Substitutions in a minibinder modelled against a UPF0102 protein

The target was the UPF0102 protein HY3_06395 from Alphaproteobacteria. Its site comprised one face of a helix, an adjoining strand and a nearby loop, and the binder was a helical protein of 94 residues. Nothing was measured: all structures were predicted, and each effect on binding was a computational judgement of the modelled interface.

Target sequence: MAEGRSTGARGPSPKRKAAEQRGRKGETLAAWSLRLKGYRILAQRVRTPVGEIDLIAEKSGTIIFVEVKARAGRLAALNAVTPHAWARIARAADYWMARRPHYSDHGWRYDLIAITPARWPEHIRDAWRPGMF

Starting binder: RRRRRARDERDLRILMALLEELLESIERGDQRRQSRAISEMFRLFRRDSELRRVFRDALREALEQDDDDDDEVAKAFTRILARAFERFEAELRE

Here is the predicted structure of the unmutated complex.
Amino acid sequence: MAEGRSTGARGPSPKRKAAEQRGRKGETLAAWSLRLKGYRILAQRVRTPVGEIDLIAEKSGTIIFVEVKARAGRLAALNAVTPHAWARIARAADYWMARRPHYSDHGWRYDLIAITPARWPEHIRDAWRPGMF
Amino acid sequence: RRRRRARDERDLRILMALLEELLESIERGDQRRQSRAISEMFRLFRRDSELRRVFRDALREALEQDDDDDDEVAKAFTRILARAFERFEAELRE
Repeated sequence: MAEGRSTGARGPSPKRKAAEQRGRKGETLAAWSLRLKGYRILAQRVRTPVGEIDLIAEKSGTIIFVEVKARAGRLAALNAVTPHAWARIARAADYWMARRPHYSDHGWRYDLIAITPARWPEHIRDAWRPGMF
Repeated sequence: RRRRRARDERDLRILMALLEELLESIERGDQRRQSRAISEMFRLFRRDSELRRVFRDALREALEQDDDDDDEVAKAFTRILARAFERFEAELRE
């Protein structure tokens, strides 16, 4: 079993702090790219007992659950989010929506935003659906 | 109409590049870069009034959100945009 090889103690490192800052910058830019497209940001960095969601936004009766990836292009960003990761995002979305019945008439969608340095963020609509492999 | 849609996409891309530049300038504390990015944004808003309106709405929405207290750069970014844009719009009314 590989579980015993984890050290269990992880202090912050310069590389880890830099990665966290890149993630926060990417999420800020992703949120702004959505606002400029007319989305209202409902929540950011959502943590639930069953998973995490980077951004939740709404436009025209549709709720989108957005994963943000800082990758060198569309294909790399799509490959960076595994089926297991999408399943966790979907469970977190179910949890979040269950507590907000006023959105019950909204459609749901799972989107990906790829952040590439010095490039326009790419918004990939419908990046995943339940049952997609 | 199609020409207008293509221009809107180009100007939106330019705006996003300027926002990224501004955000990076704030992280680095580079005030000259900040001023240049803001100046370029104003030049864009003078020639594209629809994008200016879209940005105003986006900024209003951003200011109404309860920001994460731990994200000082994102908070500074929004405040700098708000102050700059308010000044820009006041100058337009003159």

The starting design served as the first lead. All substitutions were in the binder, and the residues they contacted belong to the target.

The first variant combined A58V and Q65K in the binder's third helix. Ala58 had packed against target Trp32 and Arg35, and Gln65 had hydrogen-bonded to the backbone of Ile41. Predicted binding deteriorated sharply. Valine reached Leu36, but lysine lost the hydrogen bond and neighbouring contacts lapsed, perhaps because the branched valine displaced the helix.

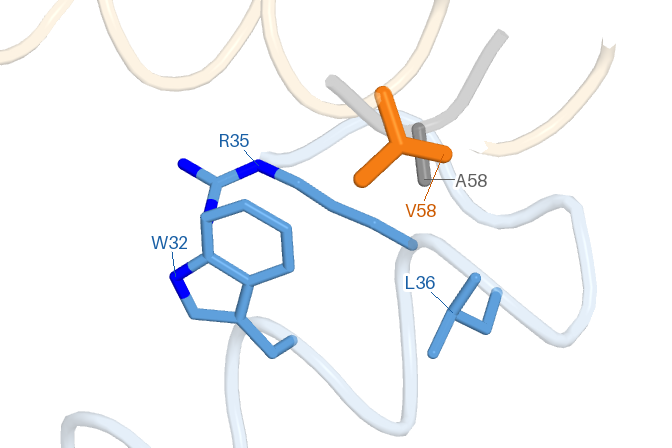
A58V beside target Trp32, Arg35 and Leu36, with the old side chain gray, the new one orange and the target's residues blue. In every panel, a dashed line is a polar contact in that particular model; a bond that most other predictions lack is treated as absent in the text.

L12I and E27K changed the first helix, where Leu12 lay against target Leu36 and Trp120 and Glu27 grazed Lys25. They brought a large decline in predicted binding. Isoleucine kept no steady contact, possibly because it branches closer to the backbone, and the new lysine sat near a like charge.

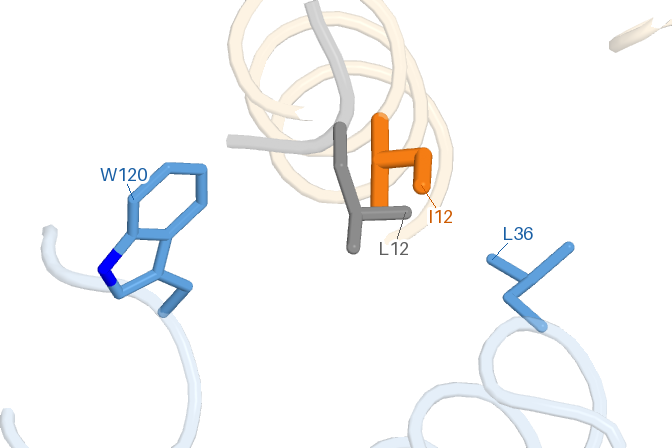
L12I with target Leu36 and Trp120.

Next came F55M, E61Y and D70Y. Phe55 had rested on target Trp32 and Leu36, Glu61 had bonded to Arg35 and the Ile41 backbone, and Asp70 had no regular partner. The modelled interface was far worse. The binder shifted to another pose, with Met55 disengaged and the tyrosines near Trp120 and Leu36, suggesting that an anchor had been removed.

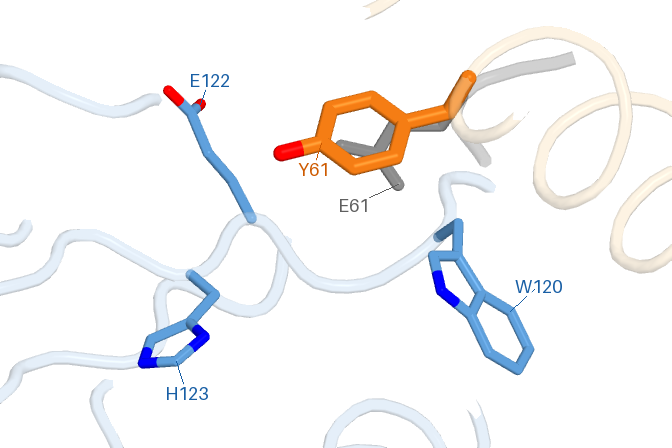
E61Y with target Trp120, Glu122 and His123, the old binder laid onto the new pose.

E20F, E24A and E27Y replaced three glutamates. Glu20 had touched target Leu29 and the Ala118 backbone, Glu24 had formed a salt bridge with Lys25, and Glu27 had brushed that lysine. The set was predicted to be about neutral and was not kept. Phe20 retained Leu29 and Tyr27 packed on Gln21 and Lys25, perhaps offsetting the lost polar bonds.

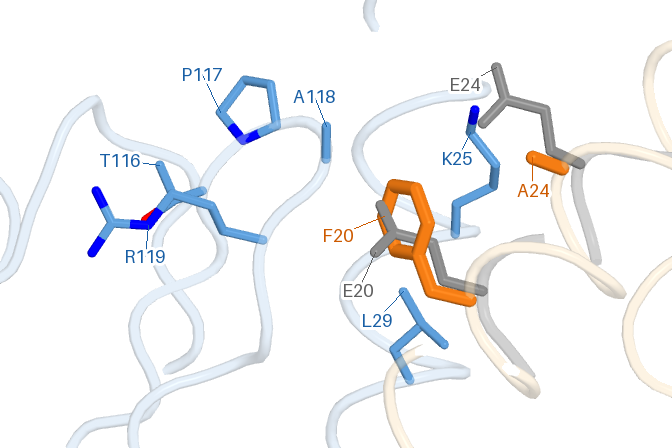
E20F and E24A with target Lys25, Leu29 and Thr116 to Arg119.

A58L and A62S altered two alanines facing target Trp32 and Arg35. In the model they seemed to hurt binding badly. No reliable pose emerged, so the contacts offered no explanation, although this close approach may suit small nonpolar residues.

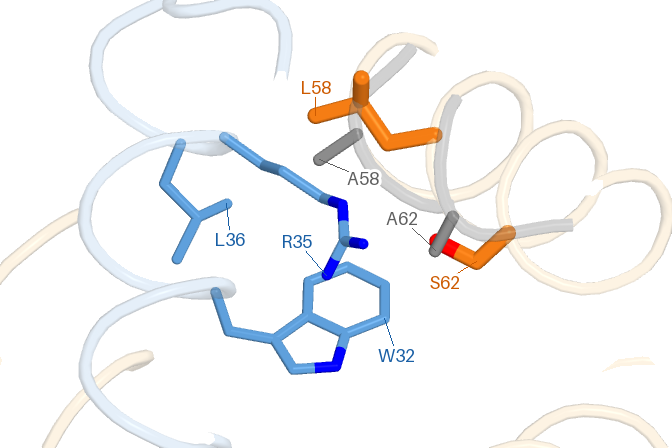
A58L and A62S with target Trp32, Arg35 and Leu36.

D70Y was then paired with F77W. Asp70 lay free in a loop, while Phe77, in the fourth helix, touched target Thr28 and Trp32. Predicted binding fell steeply. The binder could not be placed with confidence; the larger ring may have crowded Trp32, but its effect was not isolated.

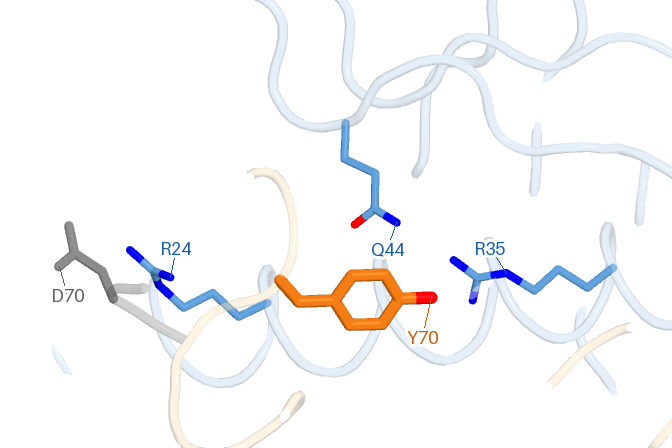
D70Y with target Arg24, Arg35 and Gln44, the variant laid onto the earlier design's pose.

F55H, D68F and F77I replaced both phenylalanines against target Trp32, along with an aspartate paired with Arg45. The result was a large predicted loss. The pose was again uncertain, plausibly because the nonpolar enclosure around the tryptophan had been disrupted.

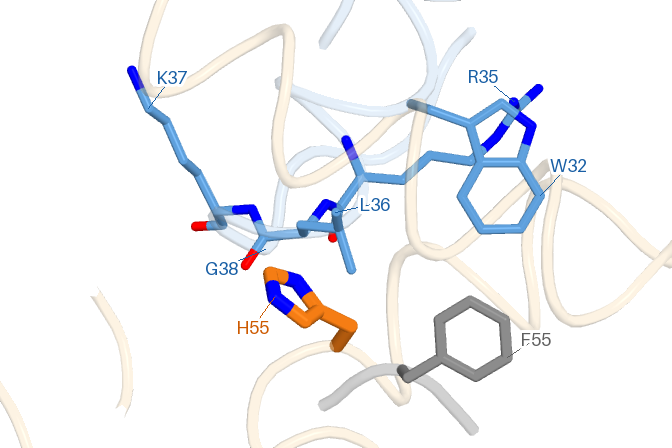
F55H with target Trp32 and Arg35 to Gly38, the variant laid onto the earlier design's pose.

L12F, L23M and A62H followed. Leu12 had contacted target Leu36 and Trp120, Leu23 had covered Lys25, Thr28 and Leu29, and Ala62 had faced Trp32 and Arg35. The computed interface was much poorer. Histidine hydrogen-bonded to Arg35, but Phe12 lost Trp120, Met23 lost Leu29 and binder Leu81 left Trp32. The lost packing probably outweighed the new bond.

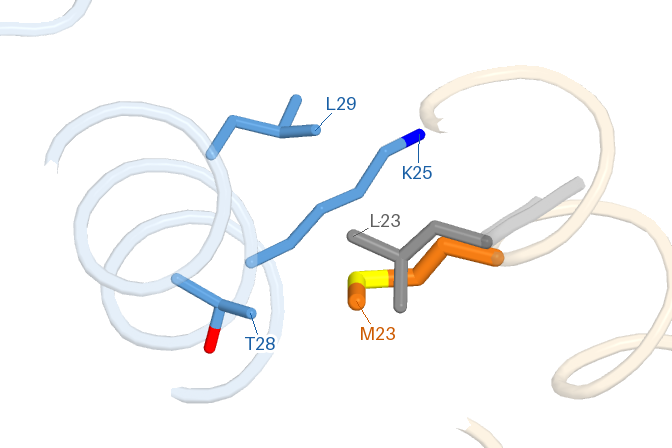
L23M with target Lys25, Thr28 and Leu29.

L19H, F55A and D70E changed two residues resting on target Trp32 and the free loop aspartate. They were strongly unfavorable for predicted binding. No dependable pose was found, consistent with the tryptophan needing large nonpolar neighbours.

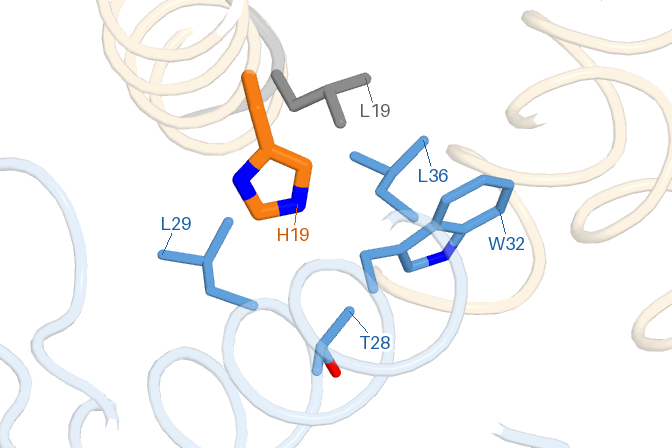
L19H with target Thr28, Leu29, Trp32 and Leu36, the variant laid onto the earlier design's pose.

L12M, M16F and L23Y all lay in the first helix. Leu12 and Met16 had shared target Leu36 and Trp120, Met16 also touching Leu29, Ser33 and Pro121, while Leu23 covered Lys25, Thr28 and Leu29. Together they appeared to help binding in the model, and this variant became the current lead. Met12 kept both partners, Phe16 all but Leu36, and Tyr23 all but Leu29. The contacts did not explain the gain, though the rings may have filled the surface better.

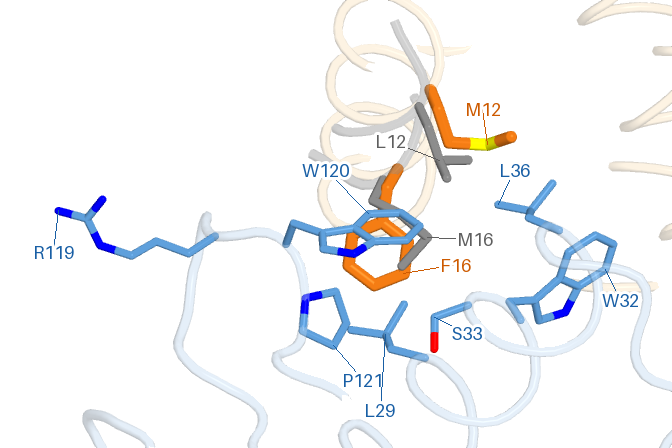
M16F and L12M with target Leu29, Trp32, Ser33, Leu36 and Arg119 to Pro121.

In this lead, A58T and Q65M replaced an alanine against target Trp32, Arg35 and Leu36 and a glutamine hydrogen-bonded to Arg35 and Gln44. Predicted binding worsened. Methionine packed on Ile41 and Gln44 without those bonds, and the helix lost contacts with Arg35 and Leu36. Threonine, branched like valine, may have hindered its close approach.

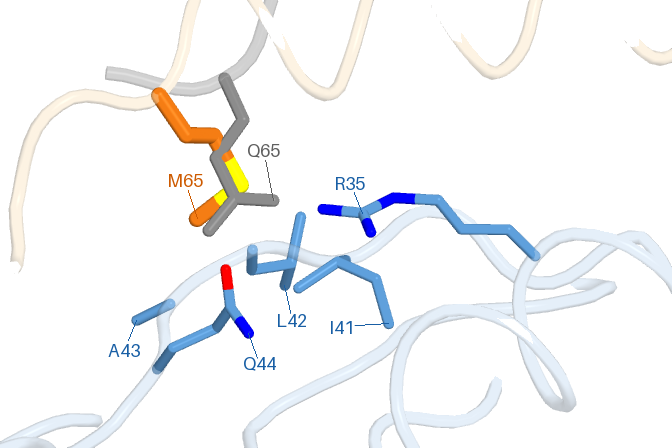
Q65M with target Arg35 and Ile41 to Gln44.

F16E and E20L moved a charge one turn along the first helix. Phe16 had touched target Leu29, Ser33, Trp120 and Pro121, and Glu20 had contacted Lys25, Leu29, Pro117 and the Ala118 backbone. The pair yielded an improvement in predicted binding and became the current lead. Glu16 touched only Trp120, but Leu20 packed along Ala118, Arg119 and Trp120, and binder Leu19 also reached Trp120. Nonpolar cover of this loop was a likely cause, though neither substitution was tested alone.

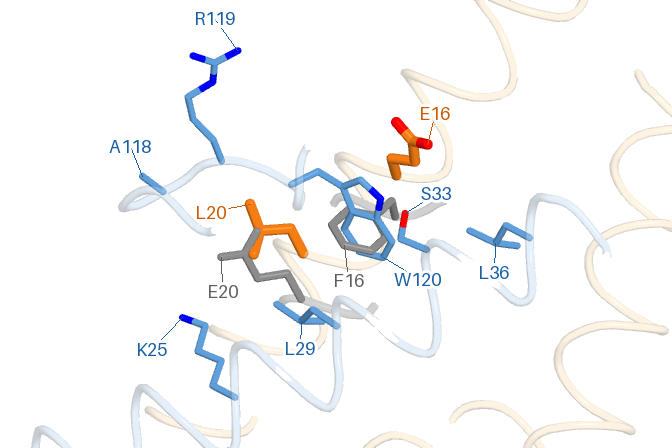
E20L and F16E with target Lys25, Leu29, Ser33, Leu36 and Ala118 to Trp120.

Y23D and E61R replaced the tyrosine over target Lys25, Thr28 and Leu29 and the glutamate beside Arg35, Arg40 and Ile41. The modelled interface was worse than that of the current lead. In an altered pose, Asp23 paired with Arg35 and Arg61 had no steady partner. The target's arginines may have repelled the new positive charge.

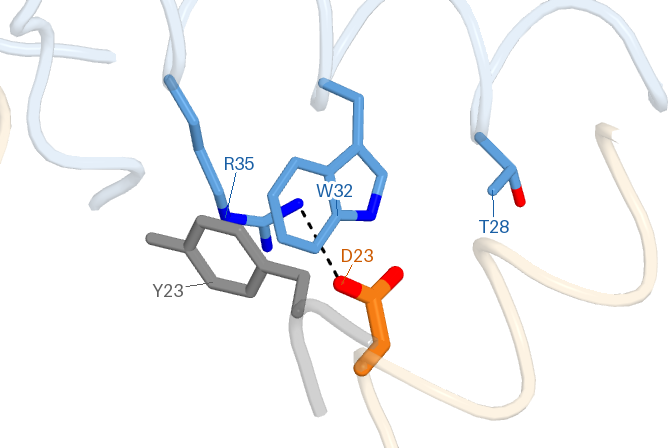
Y23D with target Thr28, Trp32 and Arg35, the old binder laid onto the new pose.

E61D, D71L and A74L shortened that glutamate and changed two residues touching target Arg24 and Thr28, respectively. They were roughly neutral for predicted binding, and the lead stood. Asp61 kept the Ile41 backbone bond and formed a salt bridge with Arg35, suggesting that either acid could serve. The leucines widened their contacts with no net benefit.

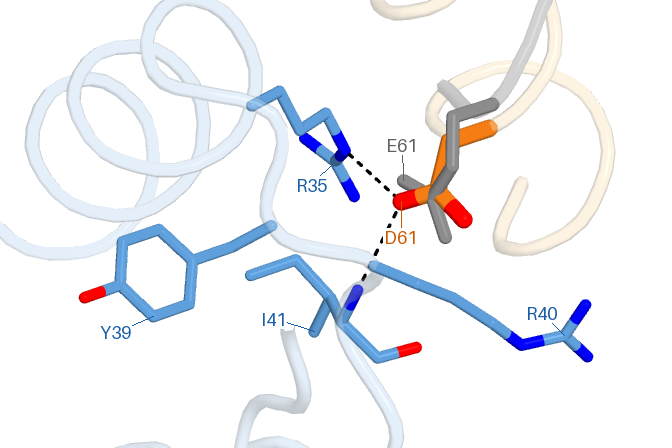
E61D with target Arg35, Tyr39, Arg40 and Ile41.

L20Q, E24V and F77I replaced the leucine on the target loop, the glutamate paired with Lys25 and a phenylalanine on Trp32. The prediction pointed to much weaker binding. Gln20 retained only Trp120, the salt bridge disappeared and Ile77 no longer held the target. Since an earlier variant had tolerated the loss of Glu24, the lost packing was the likelier cause.

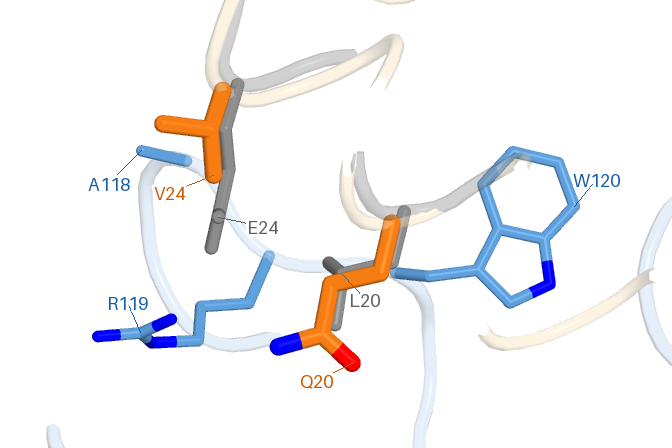
L20Q and E24V with target Ala118, Arg119 and Trp120, the old binder laid onto the new pose.

A58Y and A62S returned to the alanines facing target Trp32 and Arg35. Relative to the current lead, predicted binding deteriorated. Tyrosine reached Gly38, but serine lost Trp32 and binder Glu61 lost its packing on both arginines. The ring may have been accommodated at its neighbours' expense.

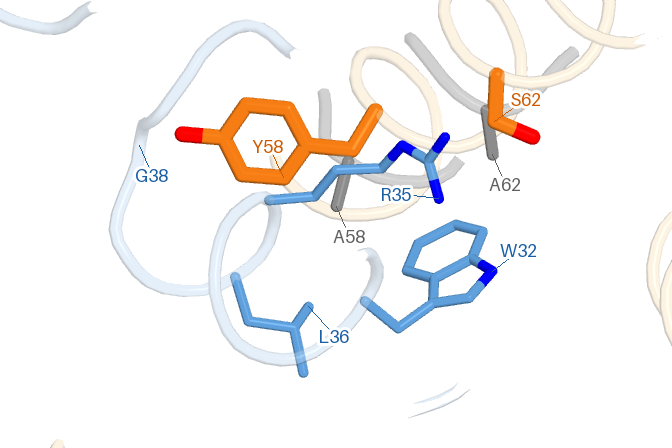
A58Y and A62S with target Trp32, Arg35, Leu36 and Gly38.

L15F and Q65T changed a leucine that grazed target Leu36 and the glutamine bonded to the Ile41 backbone. There was essentially no shift in predicted binding, and the lead was retained. Both new side chains met the target only lightly, suggesting that this glutamine's hydrogen bond was dispensable.

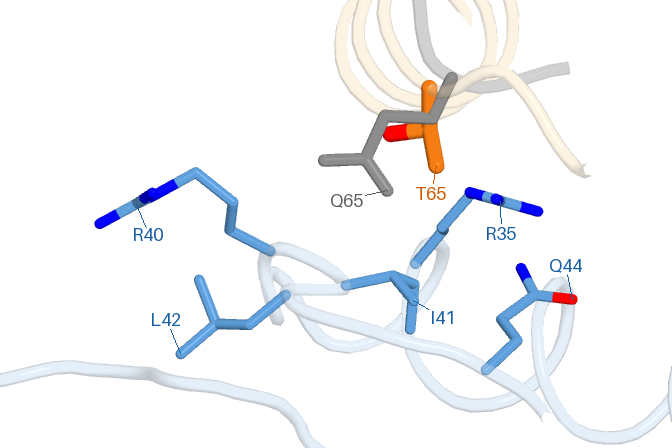
Q65T with target Arg35, Arg40, Ile41, Leu42 and Gln44.

The best design overall carried L12M, M16E, E20L and L23Y. Its interface was confidently modelled, and its predicted binding was far better than that of the start.

Final binder: RRRRRARDERDMRILEALLLELYESIERGDQRRQSRAISEMFRLFRRDSELRRVFRDALREALEQDDDDDDEVAKAFTRILARAFERFEAELRE

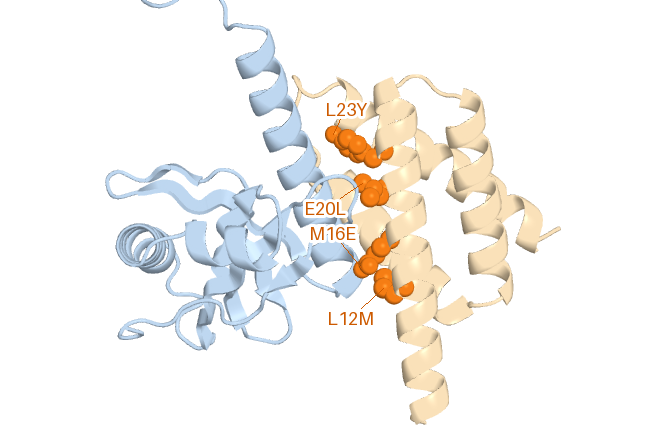
The final complex, with the target pale blue, the binder pale orange and the side chains that differ from the start as orange spheres.

Although substitutions were always tested in groups, the predictions favored a nonpolar enclosure for target Trp32, formed by binder Phe55, Leu59, Phe77 and Leu81, with alanines at 58 and 62 where the helices approached closely. They also favored binder Met12 against target Leu36, Leu19 and Leu20 against the Trp120 loop, and Tyr23 across Lys25, Thr28 and Leu29. Binder position 61 suited an acid beside target Arg35 and Arg40, whereas positions 15, 16, 24 and 65 allowed some variety. The changes to avoid, by these predictions, were replacing either phenylalanine, enlarging the two alanines, making position 61 basic or aromatic, and giving up central packing for an extra polar bond.